Mutating a nanobody against an RIIa domain-containing protein

The target is an RIIa domain-containing protein from Oxymonadida.

Target sequence: MDKGERIVLDERQKAQLEERSATMSEDYRRYVAEHPEIKQILSDFLCDVLTNKPEDVFQYGRDYFEAISKAYKEAT

Starting nanobody, numbered sequentially along its chain: QVQLQESGGGLVQAGGSLRLSCAASGGSISGFVMGWFRQAPGKEREFVAASSPFGGRTYYADSVRGRFTISRDNAKNTVYLEMNSLKPEDTAVYYCAALPALLGDPYRAEDYNFWGQGTQVTVSS

Computed backbone of the complex, before any changes:
């Protein structure tokens, strides 16, 4: 089977991916509901990025979470 | 260990403005939620405002929303509280506090690990 630059899924393959995605989504929703801190950290980071608009988001994210880790160590 | 020192308190007439500063030393504030609390005589310490580690999210008590502004300058290791339209009810000792992000609730005084000595704000009628 010769494939160009794209992978094309047949209808059976699409259905299998959708079913696995739905099962993972339900499991993830339960996990996130049990851990409200996940949404808090992501929301705070996103709001901070959108407010400060760093040119290098990857480096900014590294600095952001390194600072949090260091503060945690000072308190424990 | 981070150490906090408030300044900028004083006597001001109702309707006036003050700007409080909280200088940190011994450690960086970058990874901390920084908060302001106040305590009037005979009352419990109450939440005023808080700022997320890099300042992108702010929290305010309903009683000060629209009148007070929290800000931070991590490069100067300093947090500010700009207080406008001051009322006699704002009279209190104001405390700066630090909570490592994600270790607690920004609204709860008992979750904050590090505290300043406080600065007196008195608003006369």
């Amino acid at each position: 089977m010769d494939k160009g630059e794209r992978i094309v899924l047949d209808e059976r393959q699409k259905a299998q991916l959708e079913e696995r995605s739905a099962t993972m989504s339900e499991d993830y929703r339960r996990y996130v509901a049990e851990h409200p801190e996940i949404k808090q950290i992501l929301s705070d980071f996103l709001c901070d990025v959108l407010t400060n608009k760093p040119e290098d988001v990857f480096q900014y994210g590294r600095d952001y979470f390194e600072a949090i880790s260091k503060a945690y160590k000072e308190a424990t | 260990q981070v150490q906090l020192q408030e300044s900028g308190g004083g006597l001001v007439q109702a309707g006036g403005s003050l700007r409080l500063s909280c200088a940190a030393s011994g450690g960086s504030i970058s990874g901390f939620v920084m908060g302001w609390f106040r305590q009037a005589p005979g009352k419990e310490r109450e939440f005023v405002a808080a700022s997320s580690p890099f300042g992108g999210r702010t929290y305010y008590a309903d009683s000060v929303r629209g009148r007070f502004t929290i800000s931070r300058d991590n490069a100067k290791n300093t947090v500010y509280l700009e207080m406008n339209s001051l009322k006699p009810e704002d009279t209190a000792v104001y405390y700066c506090a630090a909570l490592p992000a994600l270790l607690g609730d920004p609204y709860r005084a008992e979750d904050y690990n590090f505290w300043g000595q406080g600065t007196q704000v008195t608003v006369s009628s």

All structures and outcomes here are computed predictions of the interface, and none has been tested by experiment.

Step 1. The binder's Gly31, in CDR1, grazes the target's Ala67, Ile68 and Ala71, while its Gly56, in CDR2, makes a backbone hydrogen bond to the target's Asp48. What do G31L and G56N do? Result: The pair is predicted to be strongly deleterious, and no reliable complex emerges. Either glycine may lack room for a side chain. The start remains the parent, the best design so far, which only an improvement replaces.

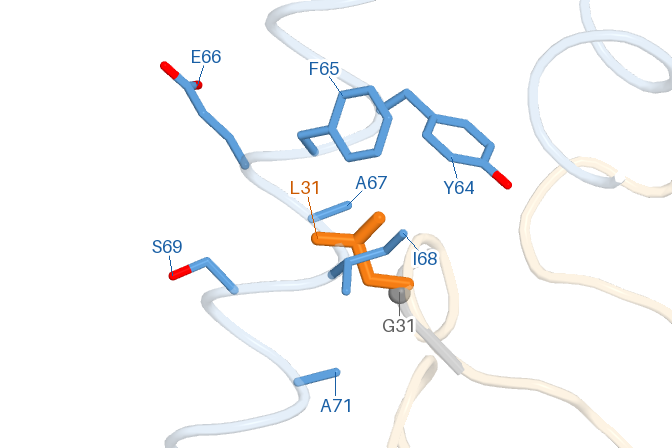
G31L laid onto the parent's pose near Ala67, Ile68 and Ala71, with the old side chain gray, the new one orange and target residues blue. Dashes in these pictures mark polar contacts in a single prediction; only those that persist from model to model count as bonds in the text.

Step 2. In CDR2, Phe54 rests against the target's Asp48, Tyr60, Asp63, Tyr64 and Ala67, and Arg57 forms a salt bridge with the target's Asp44. How do F54W and R57P fare? Result: They are predicted to be strongly deleterious, leaving the pose uncertain. Tryptophan's bulk or proline's rigidity could be responsible.

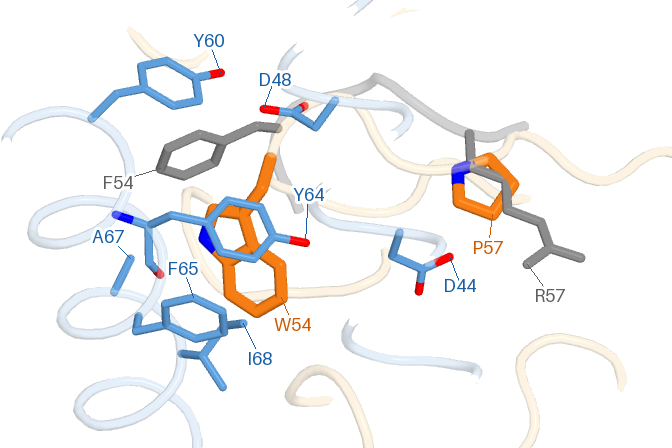
F54W and R57P laid onto the parent's pose near the target's Asp44, Asp48 and Tyr64.

Step 3. The binder's Gly55 brushes the target's Asp48, and Pro100, in CDR3, lies against the target's Ala71 and Ala75. What follows from G55A with P100F? Result: The prediction is again strongly deleterious, with no dependable placement. The alanine may strain the CDR2 turn, or the ring may crowd the target's helix.

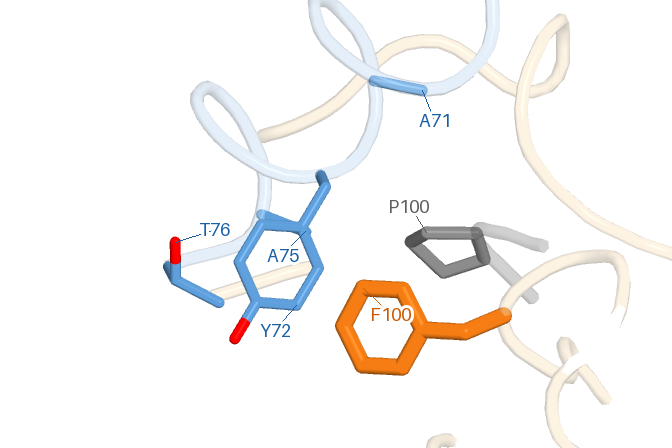
P100F near the target's Ala71, Tyr72 and Ala75.

Step 4. What does P100W do alone, replacing that same proline against the target's Ala71 and Ala75? Result: It is predicted to be strongly deleterious, and the binder finds no convincing pose. Together with step 3, this suggests that the helix sits too close for an aromatic ring.

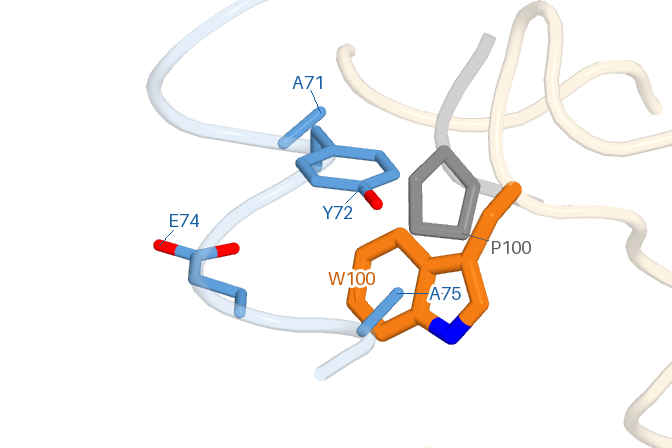
P100W near the target's Ala71, Tyr72, Glu74 and Ala75.

Step 5. What if F54R replaces the ring lying across the target's Asp48, Tyr60, Asp63, Tyr64 and Ala67, and P100V the proline beside its Ala71 and Ala75? Result: The pair is predicted to be beneficial and enters the parent. Arg54 lies against the target's Asp48 and Tyr64 and bonds to Asp48 through its backbone, while Val100 meets Ala71 and Tyr72. The binder's Ser52 gains contacts with Asp44 and Asp48, and its Pro53 with Tyr64, though its Leu102 leaves Gln40. A positive charge plausibly suits this acidic patch, and compact valine the helix, but their shares cannot be separated.

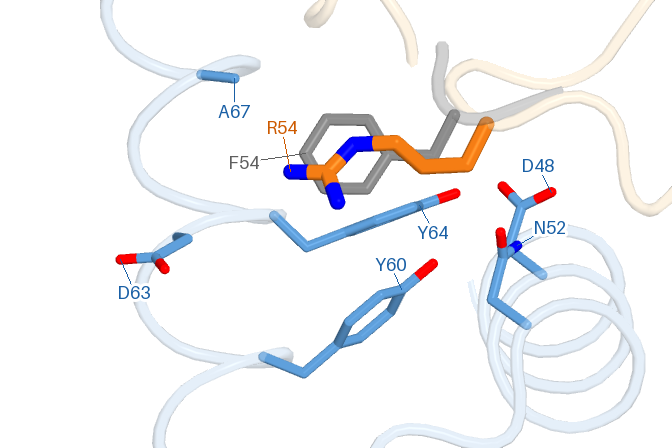
F54R near the target's Asp48, Tyr60, Asp63 and Tyr64.

Step 6. Phe114, at the end of CDR3, contacts the target's Glu74 and Ala75. What does F114Y change? Result: The mutation is predicted to be neutral and is not kept. Tyr114 only skims those residues, and the binder's Val2 and Asn113 lose their contacts with Glu74 and Ala75, respectively. This edge of the interface seems tolerant.

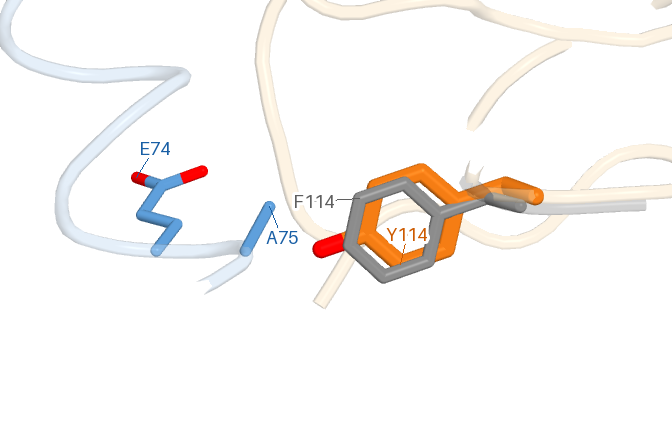
F114Y beside the target's Glu74 and Ala75.

Step 7. The binder's Gly56 bonds through its backbone to the target's Asp48, and Pro106, in CDR3, touches the target's Gln40. How do G56E and P106E perform? Result: A strongly deleterious effect is predicted, with no trustworthy pose. An added acid near Asp48 could be repelled, and, as in step 1, the loop may need its glycine.

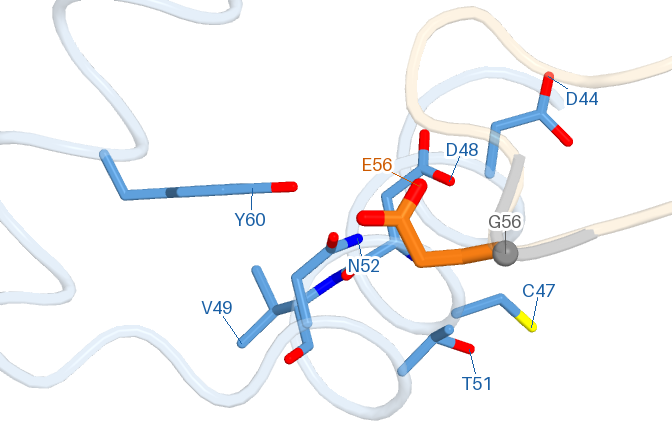
G56E laid onto the parent's pose near the target's Asp44, Cys47 and Asp48.

Step 8. The binder's Arg54 contacts the target's Asp48 and Tyr64, Gly55 bonds to Asp48 through its backbone, and Pro106 meets the target's Gln40. What comes of R54H, G55D and P106G? Result: The trio is predicted to be strongly deleterious, and the complex cannot be modelled with confidence. Removing a positive charge and adding a negative one beside Asp48 is a plausible cause, though untested alone.

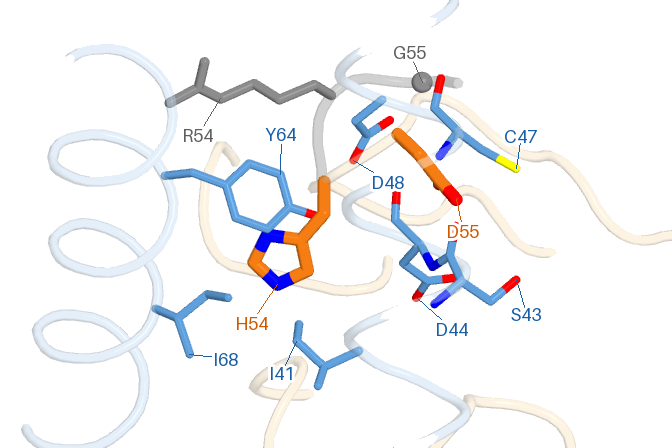
R54H and G55D laid onto the parent's pose near the target's Asp44, Asp48 and Tyr64.

Step 9. In the present parent, Arg57 hydrogen-bonds to the target's Ser43 and lies against its Cys47. What is the effect of R57N? Result: It is predicted to be beneficial and is carried forward. Asn57 keeps both contacts and adds a hydrogen bond to the target's Asp44, while the binder's Leu102 regains Gln40. A short amide apparently fits these neighboring polar groups better than a long, charged chain.

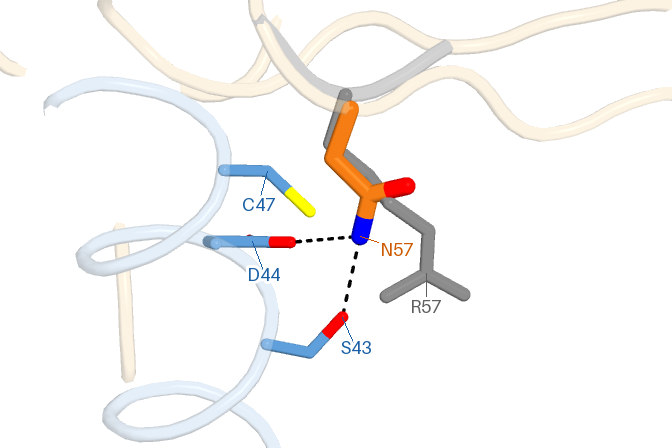
R57N beside the target's Ser43, Asp44 and Cys47.

Step 10. In CDR3, Ala101 sits against the target's Ile68, and Pro106 now only grazes its Gln40. What do A101L and P106V bring? Result: Together they are predicted to be deleterious. Leu101 contacts the target's Gln40, Ile41 and Asp44 instead of Ile68, and Val106 stays marginal. The binder's Tyr59 gains a bond to Gln40, but its Leu102 loses Gln40 and Ile68, suggesting that the larger residue displaces its neighbor.

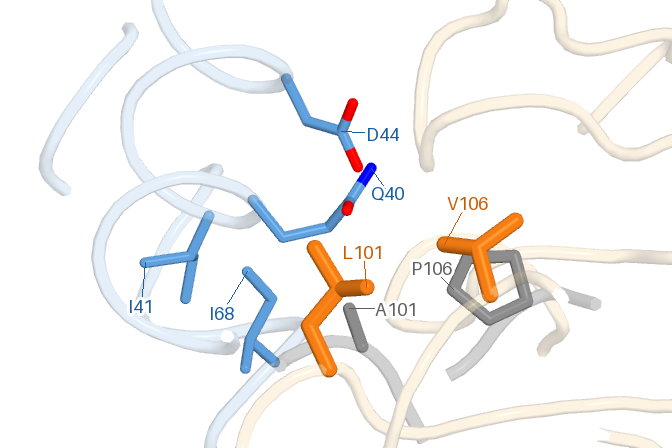
A101L and P106V near the target's Gln40, Ile41, Asp44 and Ile68.

Step 11. Phe32, in CDR1, leans on the target's Ala71. What does F32Y do there? Result: The prediction is neutral, so the parent stands. Tyr32 keeps Ala71 and adds a hydrogen bond to the target's Glu74. Such a bond may merely replace one to water.

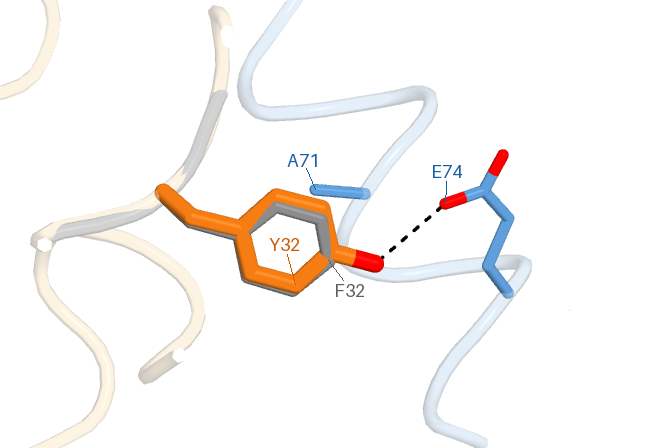
F32Y beside the target's Ala71 and Glu74.

Step 12. The binder's Phe32 touches the target's Ala71, Ala101 its Ile68, and Leu102 its Gln40, Ile41, Phe65 and Ile68. How does the combination of F32Y, A101L and L102V fare? Result: It is predicted to be strongly deleterious. Tyr32 bonds to the target's Glu74, Leu101 turns to Gln40, Ile41 and Asp44, and Val102 meets Glu37, Ile41 and Tyr72, so neither CDR3 residue holds Ile68. The binder's Arg54 gains Tyr60 and Asp63, but its Ser52 and Pro53 lose their contacts. The CDR3 changes may shift the whole binder.

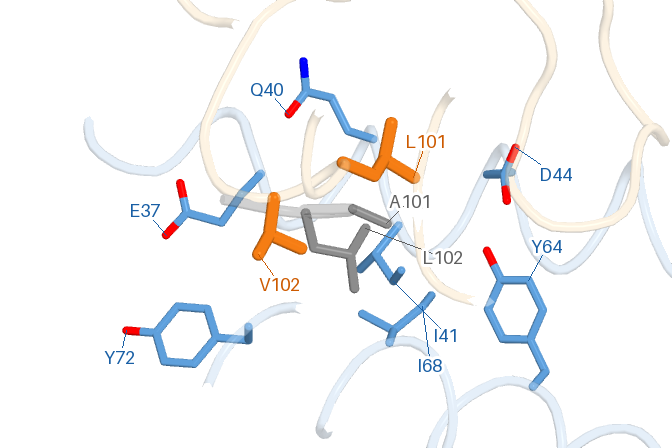
L102V and A101L near the target's Glu37, Ile41, Ile68 and Tyr72.

Step 13. The binder's Arg54 lies along the target's Asp48 and Tyr64, with a backbone bond to Asp48. What happens with R54S? Result: This single mutation is predicted to be strongly deleterious. Ser54 still hydrogen-bonds to Asp48 but misses Tyr64, and the binder's Ser52 and Pro53 lose their hold. Arginine's reach, and perhaps its charge, seems to seat the loop.

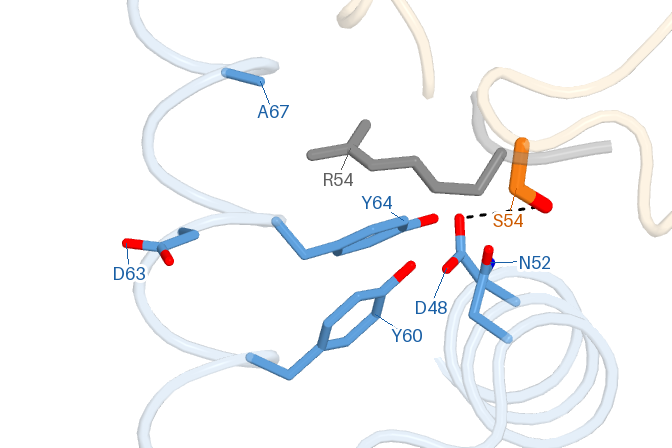
R54S near the target's Asp48, Tyr60 and Tyr64.

Step 14. The binder's Pro53 meets the target's Tyr64, Gly55 bonds to its Asp48, and Asn113 touches its Ala75. What do P53F, G55K and N113I produce? Result: They are predicted to be strongly deleterious, with no credible complex. The cause is not isolated, but alanine, aspartate and lysine at position 55 have all appeared in such variants, hinting that the turn needs glycine.

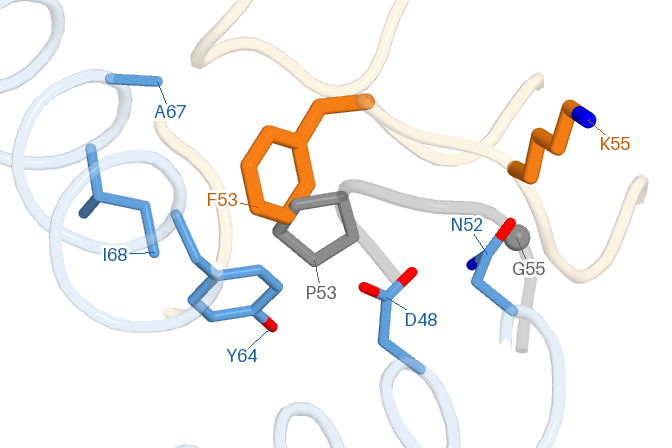
P53F and G55K laid onto the parent's pose near the target's Asp48 and Tyr64.

Step 15. The binder's Phe32 rests on the target's Ala71, Leu102 on its Gln40, Ile41, Phe65 and Ile68, and Pro106 lightly on Gln40. What about F32Y, L102V and P106A? Result: The set is predicted to be beneficial and joins the parent. Tyr32 bonds to the target's Glu74, Val102 nestles among Ile41, Ile68 and Tyr72, and Ala106 makes a backbone hydrogen bond to Gln40. Since F32Y alone is neutral, the gain probably involves CDR3, where valine suits the hydrophobic patch and removing proline frees a backbone NH.

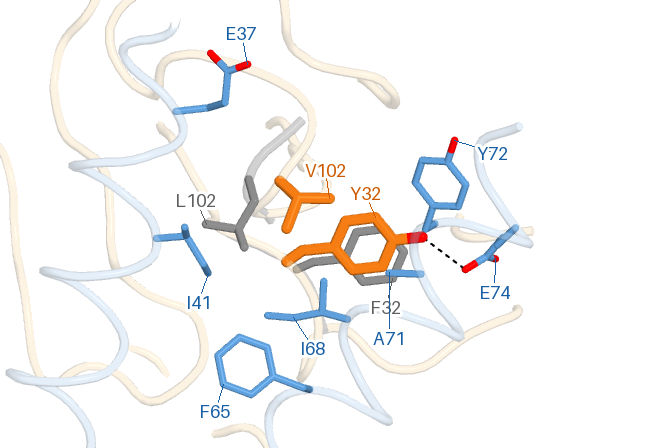
L102V and F32Y near the target's Ile41, Ile68, Tyr72 and Glu74.

Step 16. In CDR3, Ala101 contacts the target's Ile68, Leu103 its Tyr72, and the Ala106 backbone its Gln40. What do A101L, L103N and A106V do? Result: A deleterious effect is predicted. Leu101 moves to the target's Gln40 and Ile41, Asn103 merely skims Glu37, and Val106 touches Gln40 without the bond. The binder's Tyr59 gains a bond to Gln40, but its Gly104 loses one and its Val102 leaves Ile41. The loop appears to be unseated.

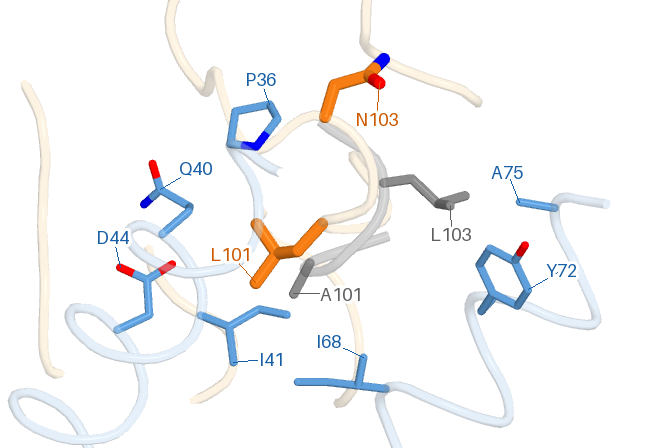
A101L and L103N near the target's Gln40, Ile41, Ile68 and Tyr72.

Step 17. Val33, in CDR1, makes only slight contact with the target's Gln40 and Asp44. How does V33N fare? Result: It is predicted to be deleterious. Asn33 hydrogen-bonds to Asp44, and the binder's Leu103 gains the target's Thr76, so the contacts do not explain the decline.

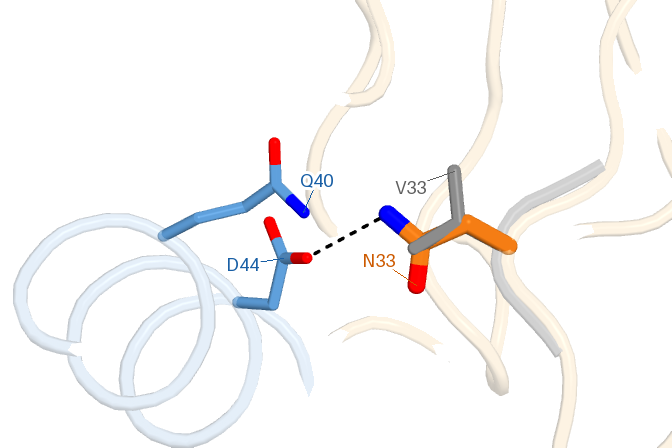
V33N beside the target's Gln40 and Asp44.

Step 18. What does A101L do by itself, replacing the alanine against the target's Ile68? Result: The mutation is predicted to be strongly deleterious. Leu101 trades Ile68 for the target's Gln40 and Asp44, and the binder's Gly104 and Ala106 lose their backbone bonds to Gln40. Leucine is probably too large for alanine's place, consistent with the earlier variants carrying it.

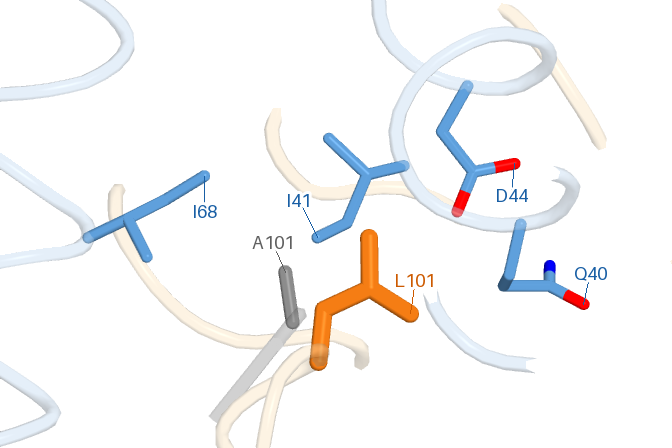
A101L near the target's Gln40, Ile41, Asp44 and Ile68.

Step 19. With the parent's Ala101 on the target's Ile68 and Leu103 on its Tyr72, what follows from A101L plus L103N? Result: The pair is predicted to be deleterious. Leu101 meets the target's Gln40 and Ile41, Asn103 just brushes Ala75, and the same backbone bonds to Gln40 disappear. The loss is milder than with A101L alone, for reasons the contacts leave unclear.

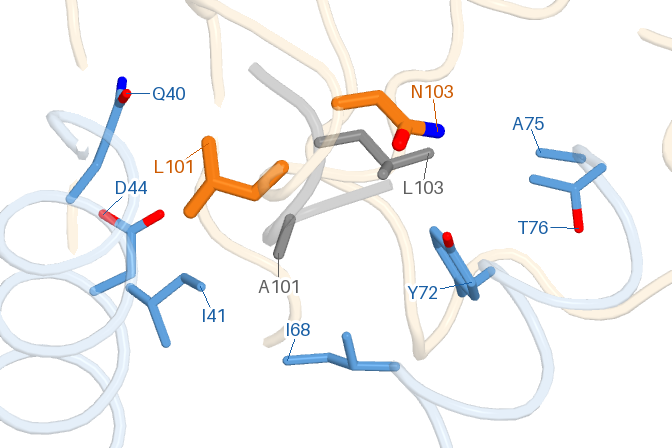
A101L and L103N near the target's Gln40, Ile68, Tyr72 and Ala75.

The best design overall comes from step 15 and carries F32Y, F54R, R57N, P100V, L102V and P106A. It is predicted to be far better than the start, with moderate confidence in its interface.

Final sequence: QVQLQESGGGLVQAGGSLRLSCAASGGSISGYVMGWFRQAPGKEREFVAASSPRGGNTYYADSVRGRFTISRDNAKNTVYLEMNSLKPEDTAVYYCAALVAVLGDAYRAEDYNFWGQGTQVTVSS

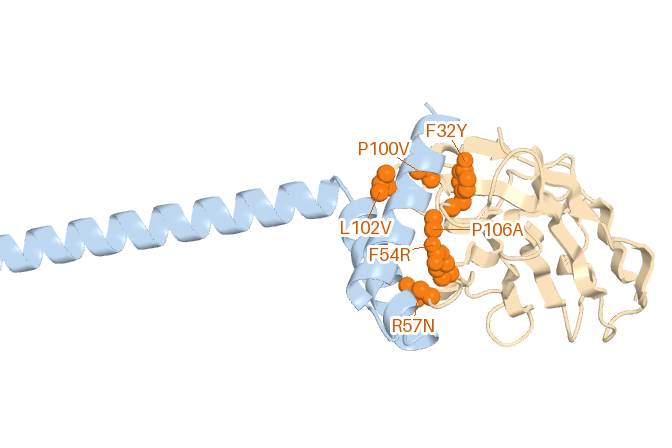
The final complex, with the target pale blue, the binder pale orange and side chains that differ from the start as orange spheres.

The predictions favor a polar CDR2 against the target's Asp44 and Asp48. The binder's Ser52 and the backbone of Arg54, Gly55 and Gly56 bond to Asp48, while Pro53 and the long Arg54 side chain cover the target's Tyr64. A short amide at binder position 57 suits the target's Ser43 and Asp44.

In CDR3 they favor compact hydrophobic residues, Val100, Ala101 and Val102, against the target's Ile41, Ile68, Ala71 and Tyr72, with the backbone of Gly104 and Ala106 bonding to its Gln40. At the edge, binder positions 32 and 114 accept either phenylalanine or tyrosine.

They disfavor aromatic rings at binder position 100, leucine at 101, serine at 54 and asparagine at 33. Replacing Gly55 or Gly56 also looks risky, although this is seen only alongside other mutations. A new hydrogen bond does not by itself ensure a better predicted interface.